Shaping an antibody against an HxlR-type helix-turn-helix protein

The target was an HTH hxlR-type domain-containing protein from Pseudomonadota, and the binder was an antibody Fv. All the structures and binding effects described here were computed by a prediction model, not measured in a laboratory.

Target sequence: MILLDSLGKRWTLRIMWELRNGPFTFRALQESCDMLSPTTLNARLGDLKALGIIEHQSAGYQLSAKGLELAKVMTSLTDWANKEISPRAKS

Starting design: VH: QVQLVQSGAEVKKPGSSVKVSCKASGGSIILQLLSWVRQAPGQGLEYLGYIRLDTGWTNYNEKFKGRVTITADKSTSTAYMELSSLRSEDTAVYYCARHHRSTLSSSPNVYVWGQGTMVTVSS VL: DVVMTQSPLSLPVTLGQPASISCRSSQSLVMLDGKSDLNWFQQRPGQSPRRLIYKGSIRDSGVPDRFSGSGSGTDFTLKISRVEAEDVGVYYCMQFIMAPITFGQGTKLEIK

Folding the sequences together gives this model.
Amino acid sequence: MILLDSLGKRWTLRIMWELRNGPFTFRALQESCDMLSPTTLNARLGDLKALGIIEHQSAGYQLSAKGLELAKVMTSLTDWANKEISPRAKS
Amino acid sequence: QVQLVQSGAEVKKPGSSVKVSCKASGGSIILQLLSWVRQAPGQGLEYLGYIRLDTGWTNYNEKFKGRVTITADKSTSTAYMELSSLRSEDTAVYYCARHHRSTLSSSPNVYVWGQGTMVTVSS
Amino acid sequence: DVVMTQSPLSLPVTLGQPASISCRSSQSLVMLDGKSDLNWFQQRPGQSPRRLIYKGSIRDSGVPDRFSGSGSGTDFTLKISRVEAEDVGVYYCMQFIMAPITFGQGTKLEIK
């Protein structure tokens, strides 16, 4: 399933989350994602654009109307996971 | 170290507008927001809106949408907030604050306030 | 909008004693890293606000270690282990997990 494949890739959720409160330029996204390589960031942005989840405007990348709806769904899922699943994360 | 210096106090009549400036003493503008927050006498903090310093993109509190305009001039490192159709309840100290947009970045997380600008709206 | 509710709104404290301020949000402030986007600000009389705590529990630079933040999700606490005269002022919680930025009502801390 094309959506699940894209959402399962590293940084895809992080990018959508960063965009929830307005647009980011490519450079701003790269820096907010801890110096993510341009190649990886481009690939993730390309996937999200192809799915219609993000769009590129004069102020940078932003969530589309569809992307905003999906981001709300992903936020609810993340909130559930953080409540119900104890992280054993190390750095 | 970023410092924010705001323009001086203003006394205005109802129905007029006010434009408050906020000048930054440098620093990178990537991932930086400049927010405007006000505080009426004896009251709490109230958000007006913000501007992304790198792009000029703005977000406004719906309560003030239509009356507030936030702009920035990169060449002078100065942001502006203009509030129109002033009423007596707009009497407040107006603060600018500059802060990092990303909550998950490893970049320094700095939050700086201006000294405040008293705006008095008197009939 | 995310509603931030502080209690108490007025907090008289004896000098040298601990103080505790509660903040509750109308929805979860948890971020993708599991920390919460909850900030505490101090406003001394006649001054601009100053951030004390961010991400729920991280002290900002230059903030004395008698200030600590705890809590997660929707319930948060700012503690001062021993109140000093310079701690008089109003304390605000604030969130920016979701625009618009919203503040609690403020808690006025006074020495009694």
């Amino acid at each position: 399933m094309i959506l699940l494949d894209s959402l399962g890739k590293r940084w895809t959720l992080r990018i959508m989350w960063e965009l929830r409160n307005g647009p980011f330029t490519f450079r701003a996204l790269q820096e907010s994602c801890d110096m993510l390589s341009p190649t990886t960031l481009n690939a993730r942005l390309g996937d999200l654009k192809a799915l219609g989840i993000i769009e590129h405007q004069s102020a940078g990348y932003q969530l589309s109307a569809k992307g905003l709806e999906l981001a709300k769904v992903m936020t609810s899922l993340t909130d559930w996971a953080n409540k119900e699943i104890s992280p054993r994360a190390k750095s | 170290q970023v410092q924010l210096v705001q323009s001086g106090a203003e006394v205005k009549k109802p129905g007029s507008s006010v434009k408050v400036s906020c000048k930054a003493s440098g620093g990178s503008i990537i991932l930086q927001l400049l927010s405007w927050v006000r505080q009426a006498p004896g009251q709490g903090l109230e958000y007006l809106g913000y501007i992304r310093l790198d792009t000029g993109w703005t977000n406004y509190n719906e309560k003030f949408k239509g009356r507030v305009t936030i702009t920035a001039d990169k060449s002078t490192s100065t942001a502006y907030m203009e509030l129109s159709s002033l009423r007596s309840e707009d009497t407040a100290v107006y603060y600018c604050a500059r802060h990092h947009r990303s909550t998950l970045s490893s970049s320094p997380n700095v939050y700086v306030w201006g000294q405040g600008t008293m705006v008095t709206v008197s009939s | 909008d995310v509603v931030m509710t502080q209690s108490p709104l007025s907090l008289p404290v004896t000098l040298g004693q601990p103080a505790s301020i509660s903040c509750r949000s109308s929805q979860s402030l948890v971020m993708l890293d599991g920390k919460s986007d909850l900030n505490w600000f101090q406003q001394r009389p006649g001054q601009s606000p100053r951030r004390l705590i961010y991400k729920g529990s991280i002290r900002d630079s230059g903030v004395p270690d008698r200030f600590s933040g705890s809590g997660s999700g929707t319930d948060f606490t700012l503690k001062i282990s021993r109140v000093e005269a310079e701690d008089v002022g109003v304390y605000y919680c604030m969130q920016f997990i979701m625009a618009p930025i919203t503040f609690g009502q403020g808690t006025k801390l006074e020495i009694k």

Binder residues carry H: for the heavy chain or L: for the light chain, and target residues have no prefix. Numbering runs sequentially along each chain and follows no antibody scheme.

In the starting design, heavy-chain loop CDR-H1 rested on F24 and the helix bearing A28, E31 and S32, while CDR-H2 covered the loop from N21 to F24 and nearby A59. CDR-H3 made hydrogen bonds to R14, E18 and D34. On the light-chain side, CDR-L1 gathered around W17, and the backbone of CDR-L3 hydrogen-bonded to N21. Each round altered the best design so far, called the template.

1. The first substitution, L:M98F, replaced a CDR-L3 methionine that leaned on R20. The model said it strengthened the interface, and the variant became the template. The phenylalanine kept R20 and also reached W17, L68, A71 and K72, while CDR-L1 rearranged some of its contacts. The ring probably helped by filling a pocket between helices, lined by nonpolar groups and the hydrocarbon stems of arginine and lysine.

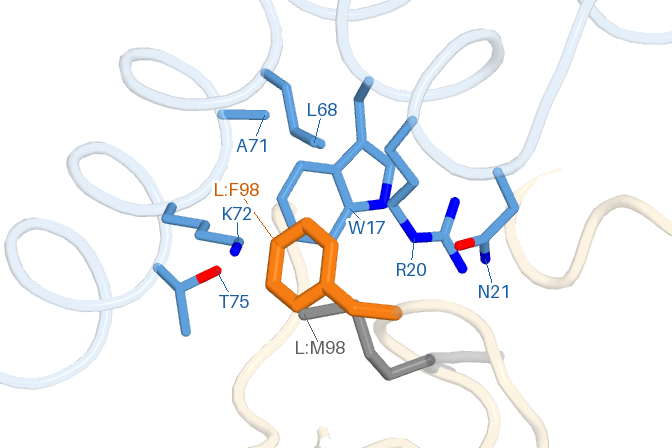
L:M98F beside W17, R20, N21, L68, A71, K72 and T75, with the old side chain in gray, the new one in orange and target residues in blue. Each close-up shows one of several predicted models, with close polar atoms joined by dashes; a bond that most other predictions lack is treated as absent in the text.

2. This round paired H:R52V with the reversal L:F98M. The CDR-H2 arginine had touched G22 and hydrogen-bonded to the backbone of N21 and P23, and the phenylalanine had occupied the pocket beside W17. The variant's predicted affinity increased, so both substitutions were carried forward. H:V52 made no lasting target contact, L:M98 only grazed R20 and N21, and L:V30 picked up N82. With so much contact lost, the interface offered no clear explanation for the gain.

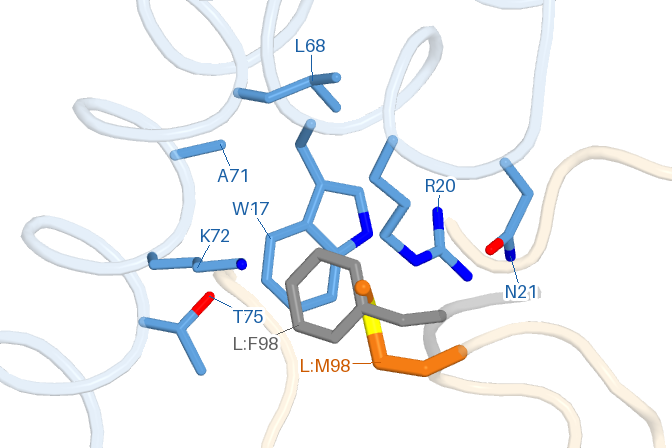
L:F98M with W17, R20, N21, L68, A71, K72 and T75.

3. H:H100Y changed a CDR-H3 histidine that had no stable contact with the target. Grafting it onto the template loosened the modelled grip, and it was dropped. The tyrosine found no partner either, although the backbone of H:L104 gained a hydrogen bond to E18. The contacts did not explain the loss; the larger ring may have disturbed the loop's own packing.

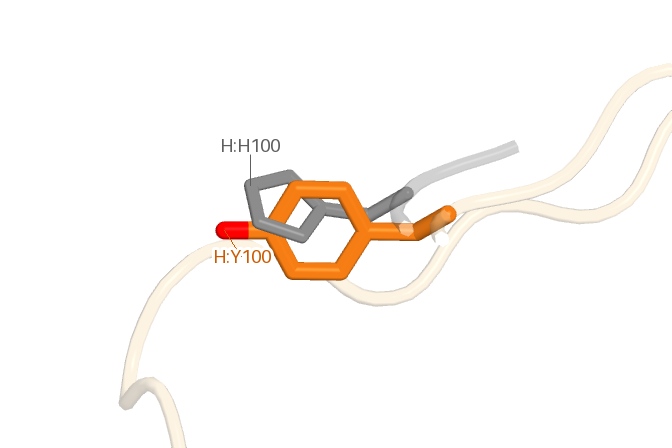
H:H100Y, with no target residue near enough to be drawn.

4. H:L31Y, H:S102Q, L:S28R and L:M31F came together. H:L31 had nestled among F24, A28, E31 and S32, H:S102 had hydrogen-bonded to E18 and L:S28 to D79, and L:M31 had rested on W17. Versus the template, this variant was predicted to be a much weaker binder and was set aside. L:R28 formed a salt bridge with D79 and L:F31 kept W17, but H:Y31 lost S32, and H:Q102 traded E18 for a backbone hydrogen bond to R20. CDR-H3 also lost its bonds to R14 and D34. Tyrosine may have been too bulky for the leucine's site, though no single substitution could be blamed.

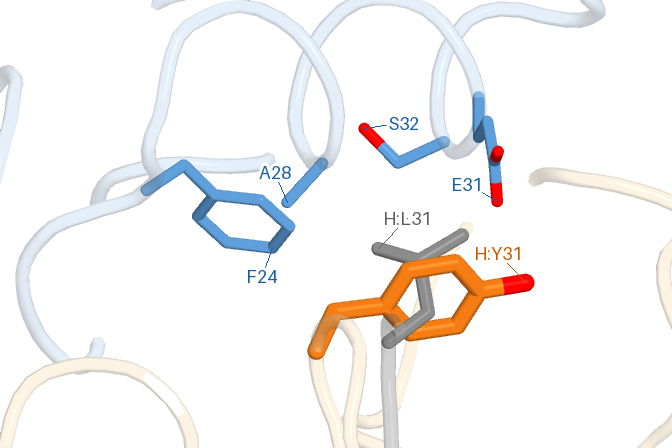
H:L31Y with F24, A28, E31 and S32.

5. L:M98F was tried again, now alongside H:V52, replacing a methionine that only brushed R20 and N21. With this substitution, binding was expected to be comparable, and the template kept its methionine. The ring again met W17, R20, L68, A71 and K72, so its benefit seemed to depend on the rest of the binder. The tie also suggested that H:R52V had supplied the gain in round 2.

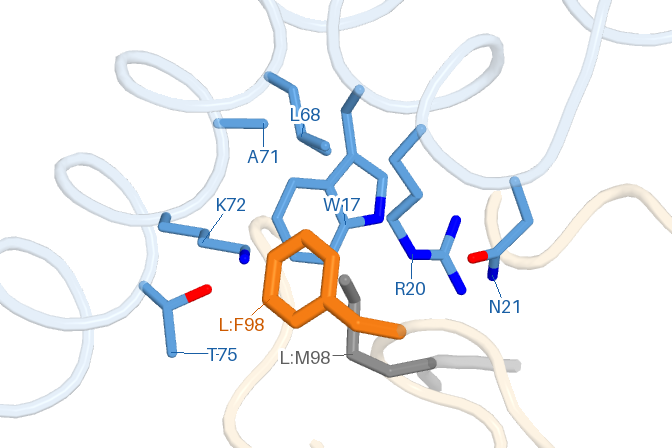
L:M98F among W17, R20, N21, L68, A71, K72 and T75.

6. H:S102H and L:A99L replaced a serine that hydrogen-bonded to E18 and an alanine whose backbone bonded to N21. The model said the pair weakened the interface, and neither was kept. H:H102 lay against W17 and hydrogen-bonded to R20. L:L99 touched N21 but lacked the backbone bond, and L:F96 lost its own backbone bond to R20. The larger leucine may have nudged CDR-L3 out of position.

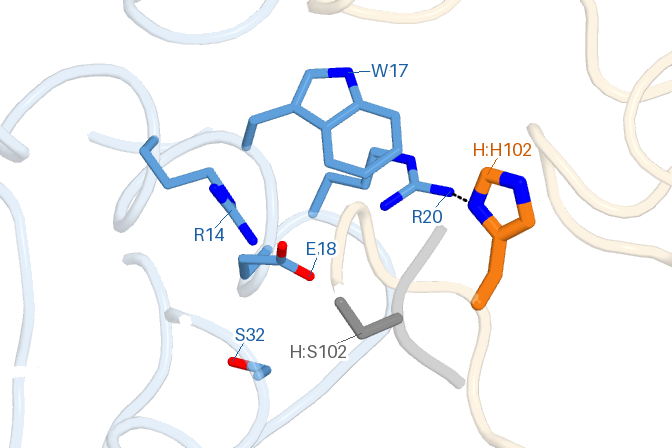
H:S102H with R14, W17, E18, R20 and S32.

7. Next came H:S102H alone, replacing the same serine at E18. The variant's predicted affinity was maintained, and the template stayed as it was. This time the histidine bonded to R20 through its backbone. H:T103 gained packing against E18, F24 and S32, perhaps offsetting the loop's lost hydrogen bonds to R14 and D34. That pointed to L:A99L, alone or in combination, as the likely problem in round 6.

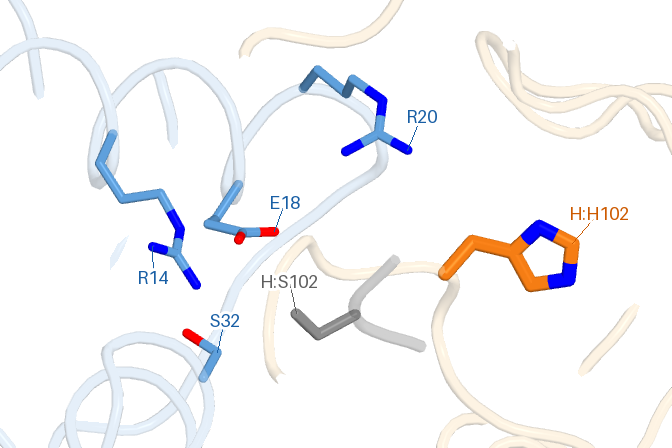
H:S102H with R14, E18, R20 and S32.

8. This round combined H:L31H, H:S107T, L:G34Y and L:A99I. The leucine had covered F24, A28, E31 and S32, the serine had no regular partner, the glycine had skimmed N82, and the alanine's backbone had bonded to N21. Grafting the set onto the template greatly loosened its predicted grip, so it was discarded. H:H31 hydrogen-bonded to E31 but left F24 and S32, and neighbouring H:I30 lost E31. L:Y34 reached A81 and N82, L:I99 kept the N21 bond, and H:T107 stayed unengaged. Poorer nonpolar packing by CDR-H1 was a plausible cause, though it was not tested separately.

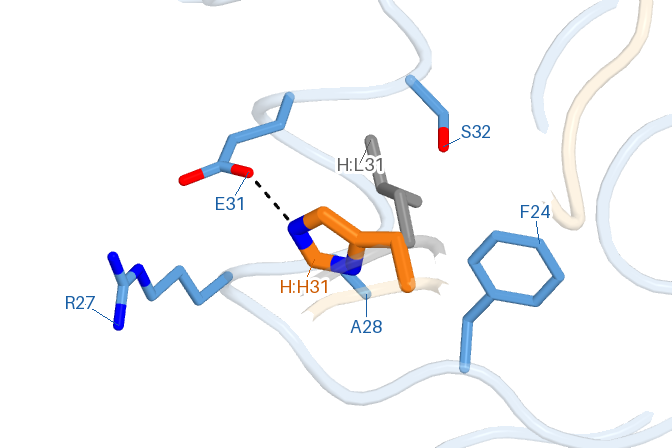
H:L31H with F24, R27, A28, E31 and S32.

9. L:G34W and L:A99S revisited the glycine near N82 and the alanine bonded to N21. Versus the template, the variant was predicted to be about as good a binder, and it was not adopted. The tryptophan lay across A81, I85 and S86, while the serine kept the backbone bond to N21 and added a side-chain bond. Both seemed to be accommodated, but the extra contact brought no clear net benefit.

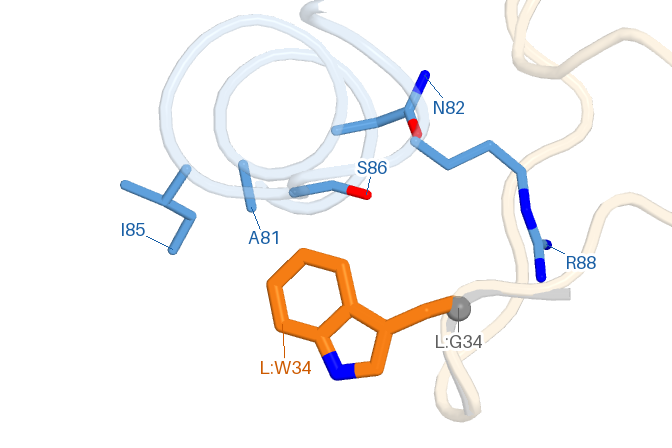
L:G34W with A81, N82, I85, S86 and R88.

10. The substitutions here were H:R101I, H:S106R, L:V30R and L:M98Q. H:R101 had lain on F24 and hydrogen-bonded to the P23 backbone, H:S106 had bonded to D34, L:V30 had touched N82, and L:M98 had grazed R20 and N21. With these changes, binding was expected to be far poorer, and none was retained. H:I101 kept F24 but could not supply the bond to P23, H:R106 lost the side-chain bond to D34, and L:Q98 only brushed N21. L:R30 made a salt bridge with D79. The lost hydrogen bonds may have outweighed it, but the effects could not be separated.

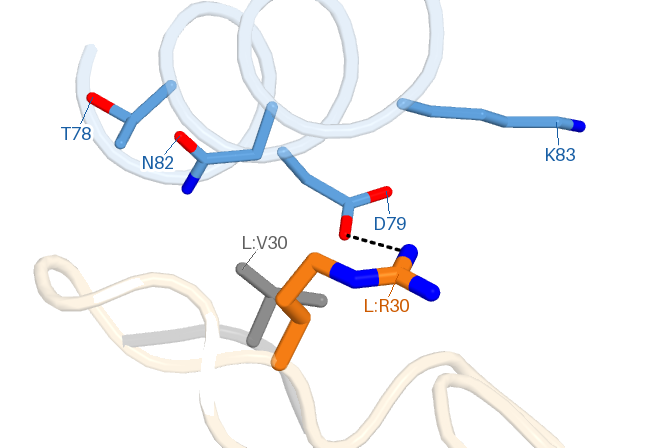
L:V30R with T78, D79, N82 and K83.

11. H:L31V, H:T55I, L:L32D and L:A99L were made together. The old residues had contacted the patch around F24 and A28, then A59, W17 and N21, respectively. The model said the set sharply weakened the interface, and the template stood. The shorter H:V31 retained only A28, H:I55 shifted to P23, L:D32 hardly reached L13, W17 or T78, and L:L99 again lacked the backbone bond to N21. Lost packing, a charge beside a nonpolar surface and a disturbed CDR-L3 could each have contributed.

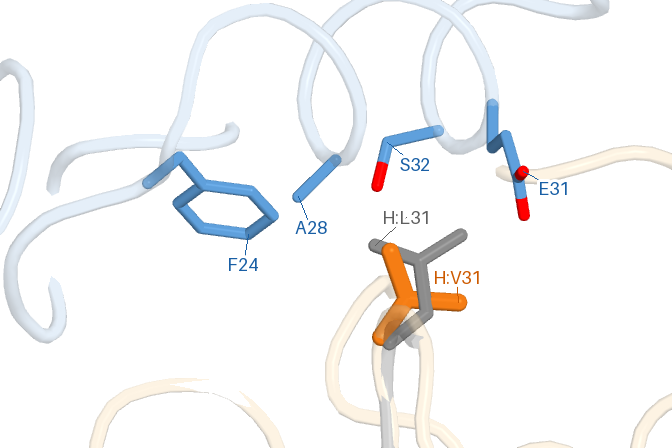
H:L31V with F24, A28, E31 and S32.

12. H:V52I, H:S107R and L:S36N changed residues with no persistent target contact, and L:M98F replaced the methionine at the edge of R20 and N21. The variant's predicted affinity increased, and it became the template. H:I52 settled on G22 and P23, and L:F98 filled its pocket, now including T75. H:R107 only skimmed E31, and L:N36 found no partner. CDR-H3 also shifted, gaining hydrogen bonds to G22, S32 and E18 while giving up backbone bonds to R14 and D34. The longer isoleucine and the aromatic ring were plausible contributors, but the gain belonged to the whole set.

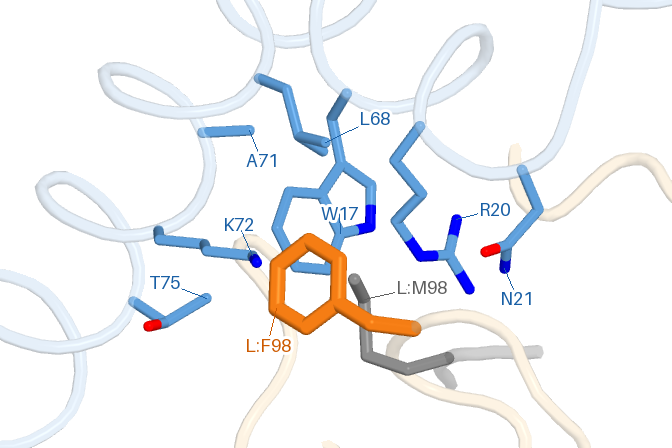
L:M98F with W17, R20, N21, L68, A71, K72 and T75.

13. L:F98R replaced the ring that lay among W17, R20, L68, A71, K72 and T75. Grafting it onto the template loosened the computed grip severely, so phenylalanine stayed. The arginine made only glancing contact with N21 and T75, and CDR-H3 lost hydrogen bonds to S32 and E18 while regaining one to R14. A positive charge was probably a poor match for a pocket flanked by R20 and K72.

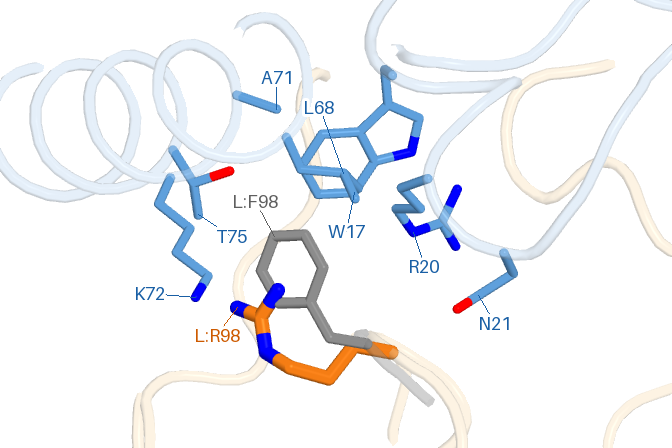
L:F98R with W17, R20, N21, L68, A71, K72 and T75.

14. L:F98S exchanged the same pocket-filling ring for a small, uncharged polar side chain. Versus the template, this variant was predicted to be by far the weaker binder and was dropped. The serine scarcely reached N21, and CDR-H3 lost the same bonds as in round 13. Since serine adds no charge, the vacated pocket was the simpler explanation for both results.

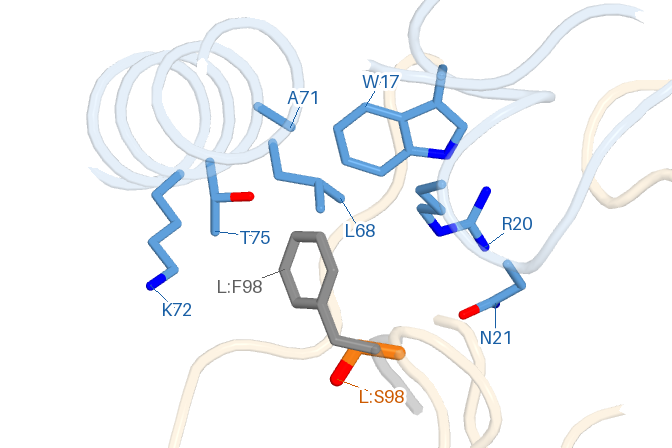
L:F98S with W17, R20, N21, L68, A71, K72 and T75.

15. H:Y50H was paired with L:I97L. The tyrosine had hydrogen-bonded to the N21 backbone, while the isoleucine had touched W17 and bonded through its own backbone to R20 and N21. With both substitutions, binding was expected to be poorer, and the template was unchanged. L:L97 preserved the isoleucine's contacts, but H:H50 only grazed N21. The salt bridge from L:D37 to R20 also disappeared, as did CDR-H3's contact with W11 and a backbone bond to S32. Histidine was probably too short to stand in for tyrosine, although the leucine may have shared responsibility.

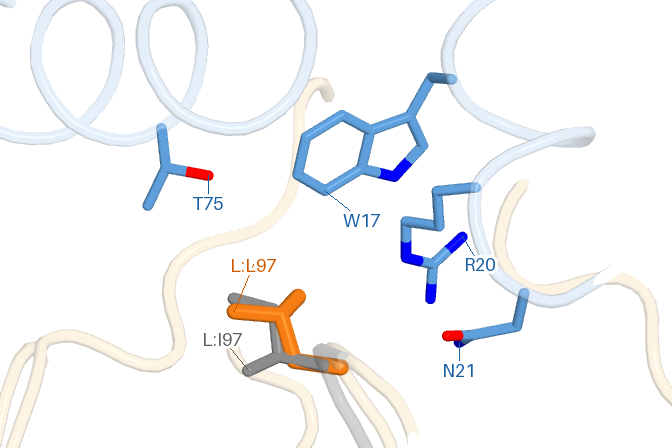
L:I97L with W17, R20, N21 and T75.

The best design overall came from round 12 and differed from the start by H:R52I, H:S107R, L:S36N and L:M98F. It was predicted to bind far better than the starting design, and its interface was modelled with confidence.

Final design: VH: QVQLVQSGAEVKKPGSSVKVSCKASGGSIILQLLSWVRQAPGQGLEYLGYIILDTGWTNYNEKFKGRVTITADKSTSTAYMELSSLRSEDTAVYYCARHHRSTLSSRPNVYVWGQGTMVTVSS VL: DVVMTQSPLSLPVTLGQPASISCRSSQSLVMLDGKNDLNWFQQRPGQSPRRLIYKGSIRDSGVPDRFSGSGSGTDFTLKISRVEAEDVGVYYCMQFIFAPITFGQGTKLEIK

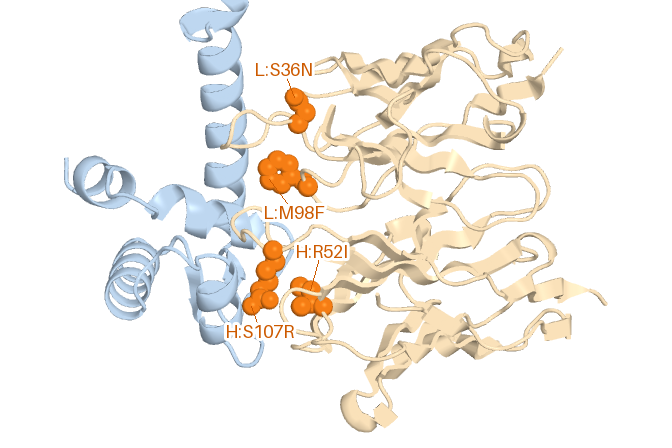
The whole final complex, with the target in pale blue, the binder in pale orange and the side chains that differ from the start as orange spheres.

The predictions favored a binder that combined nonpolar packing around W17 and F24 with hydrogen bonds along R20 to P23. At L:98, phenylalanine suited the pocket formed by W17, R20, L68, A71, K72 and T75. Methionine matched it in one background, whereas arginine and serine were very costly. At H:52, the better designs carried valine or isoleucine in place of arginine, with isoleucine reaching G22 and P23.

On the less direct evidence of combined substitutions, the predictions also favored leucine at H:31 against F24 and A28, leucine at L:32 against W17, and tyrosine at H:50 and arginine at H:101 to bond with the target's backbone. A small residue at L:99, alanine or serine, preserved the backbone bond to N21. They argued against leucine there, against tyrosine at H:100, and against giving up these central contacts for a salt bridge to D79.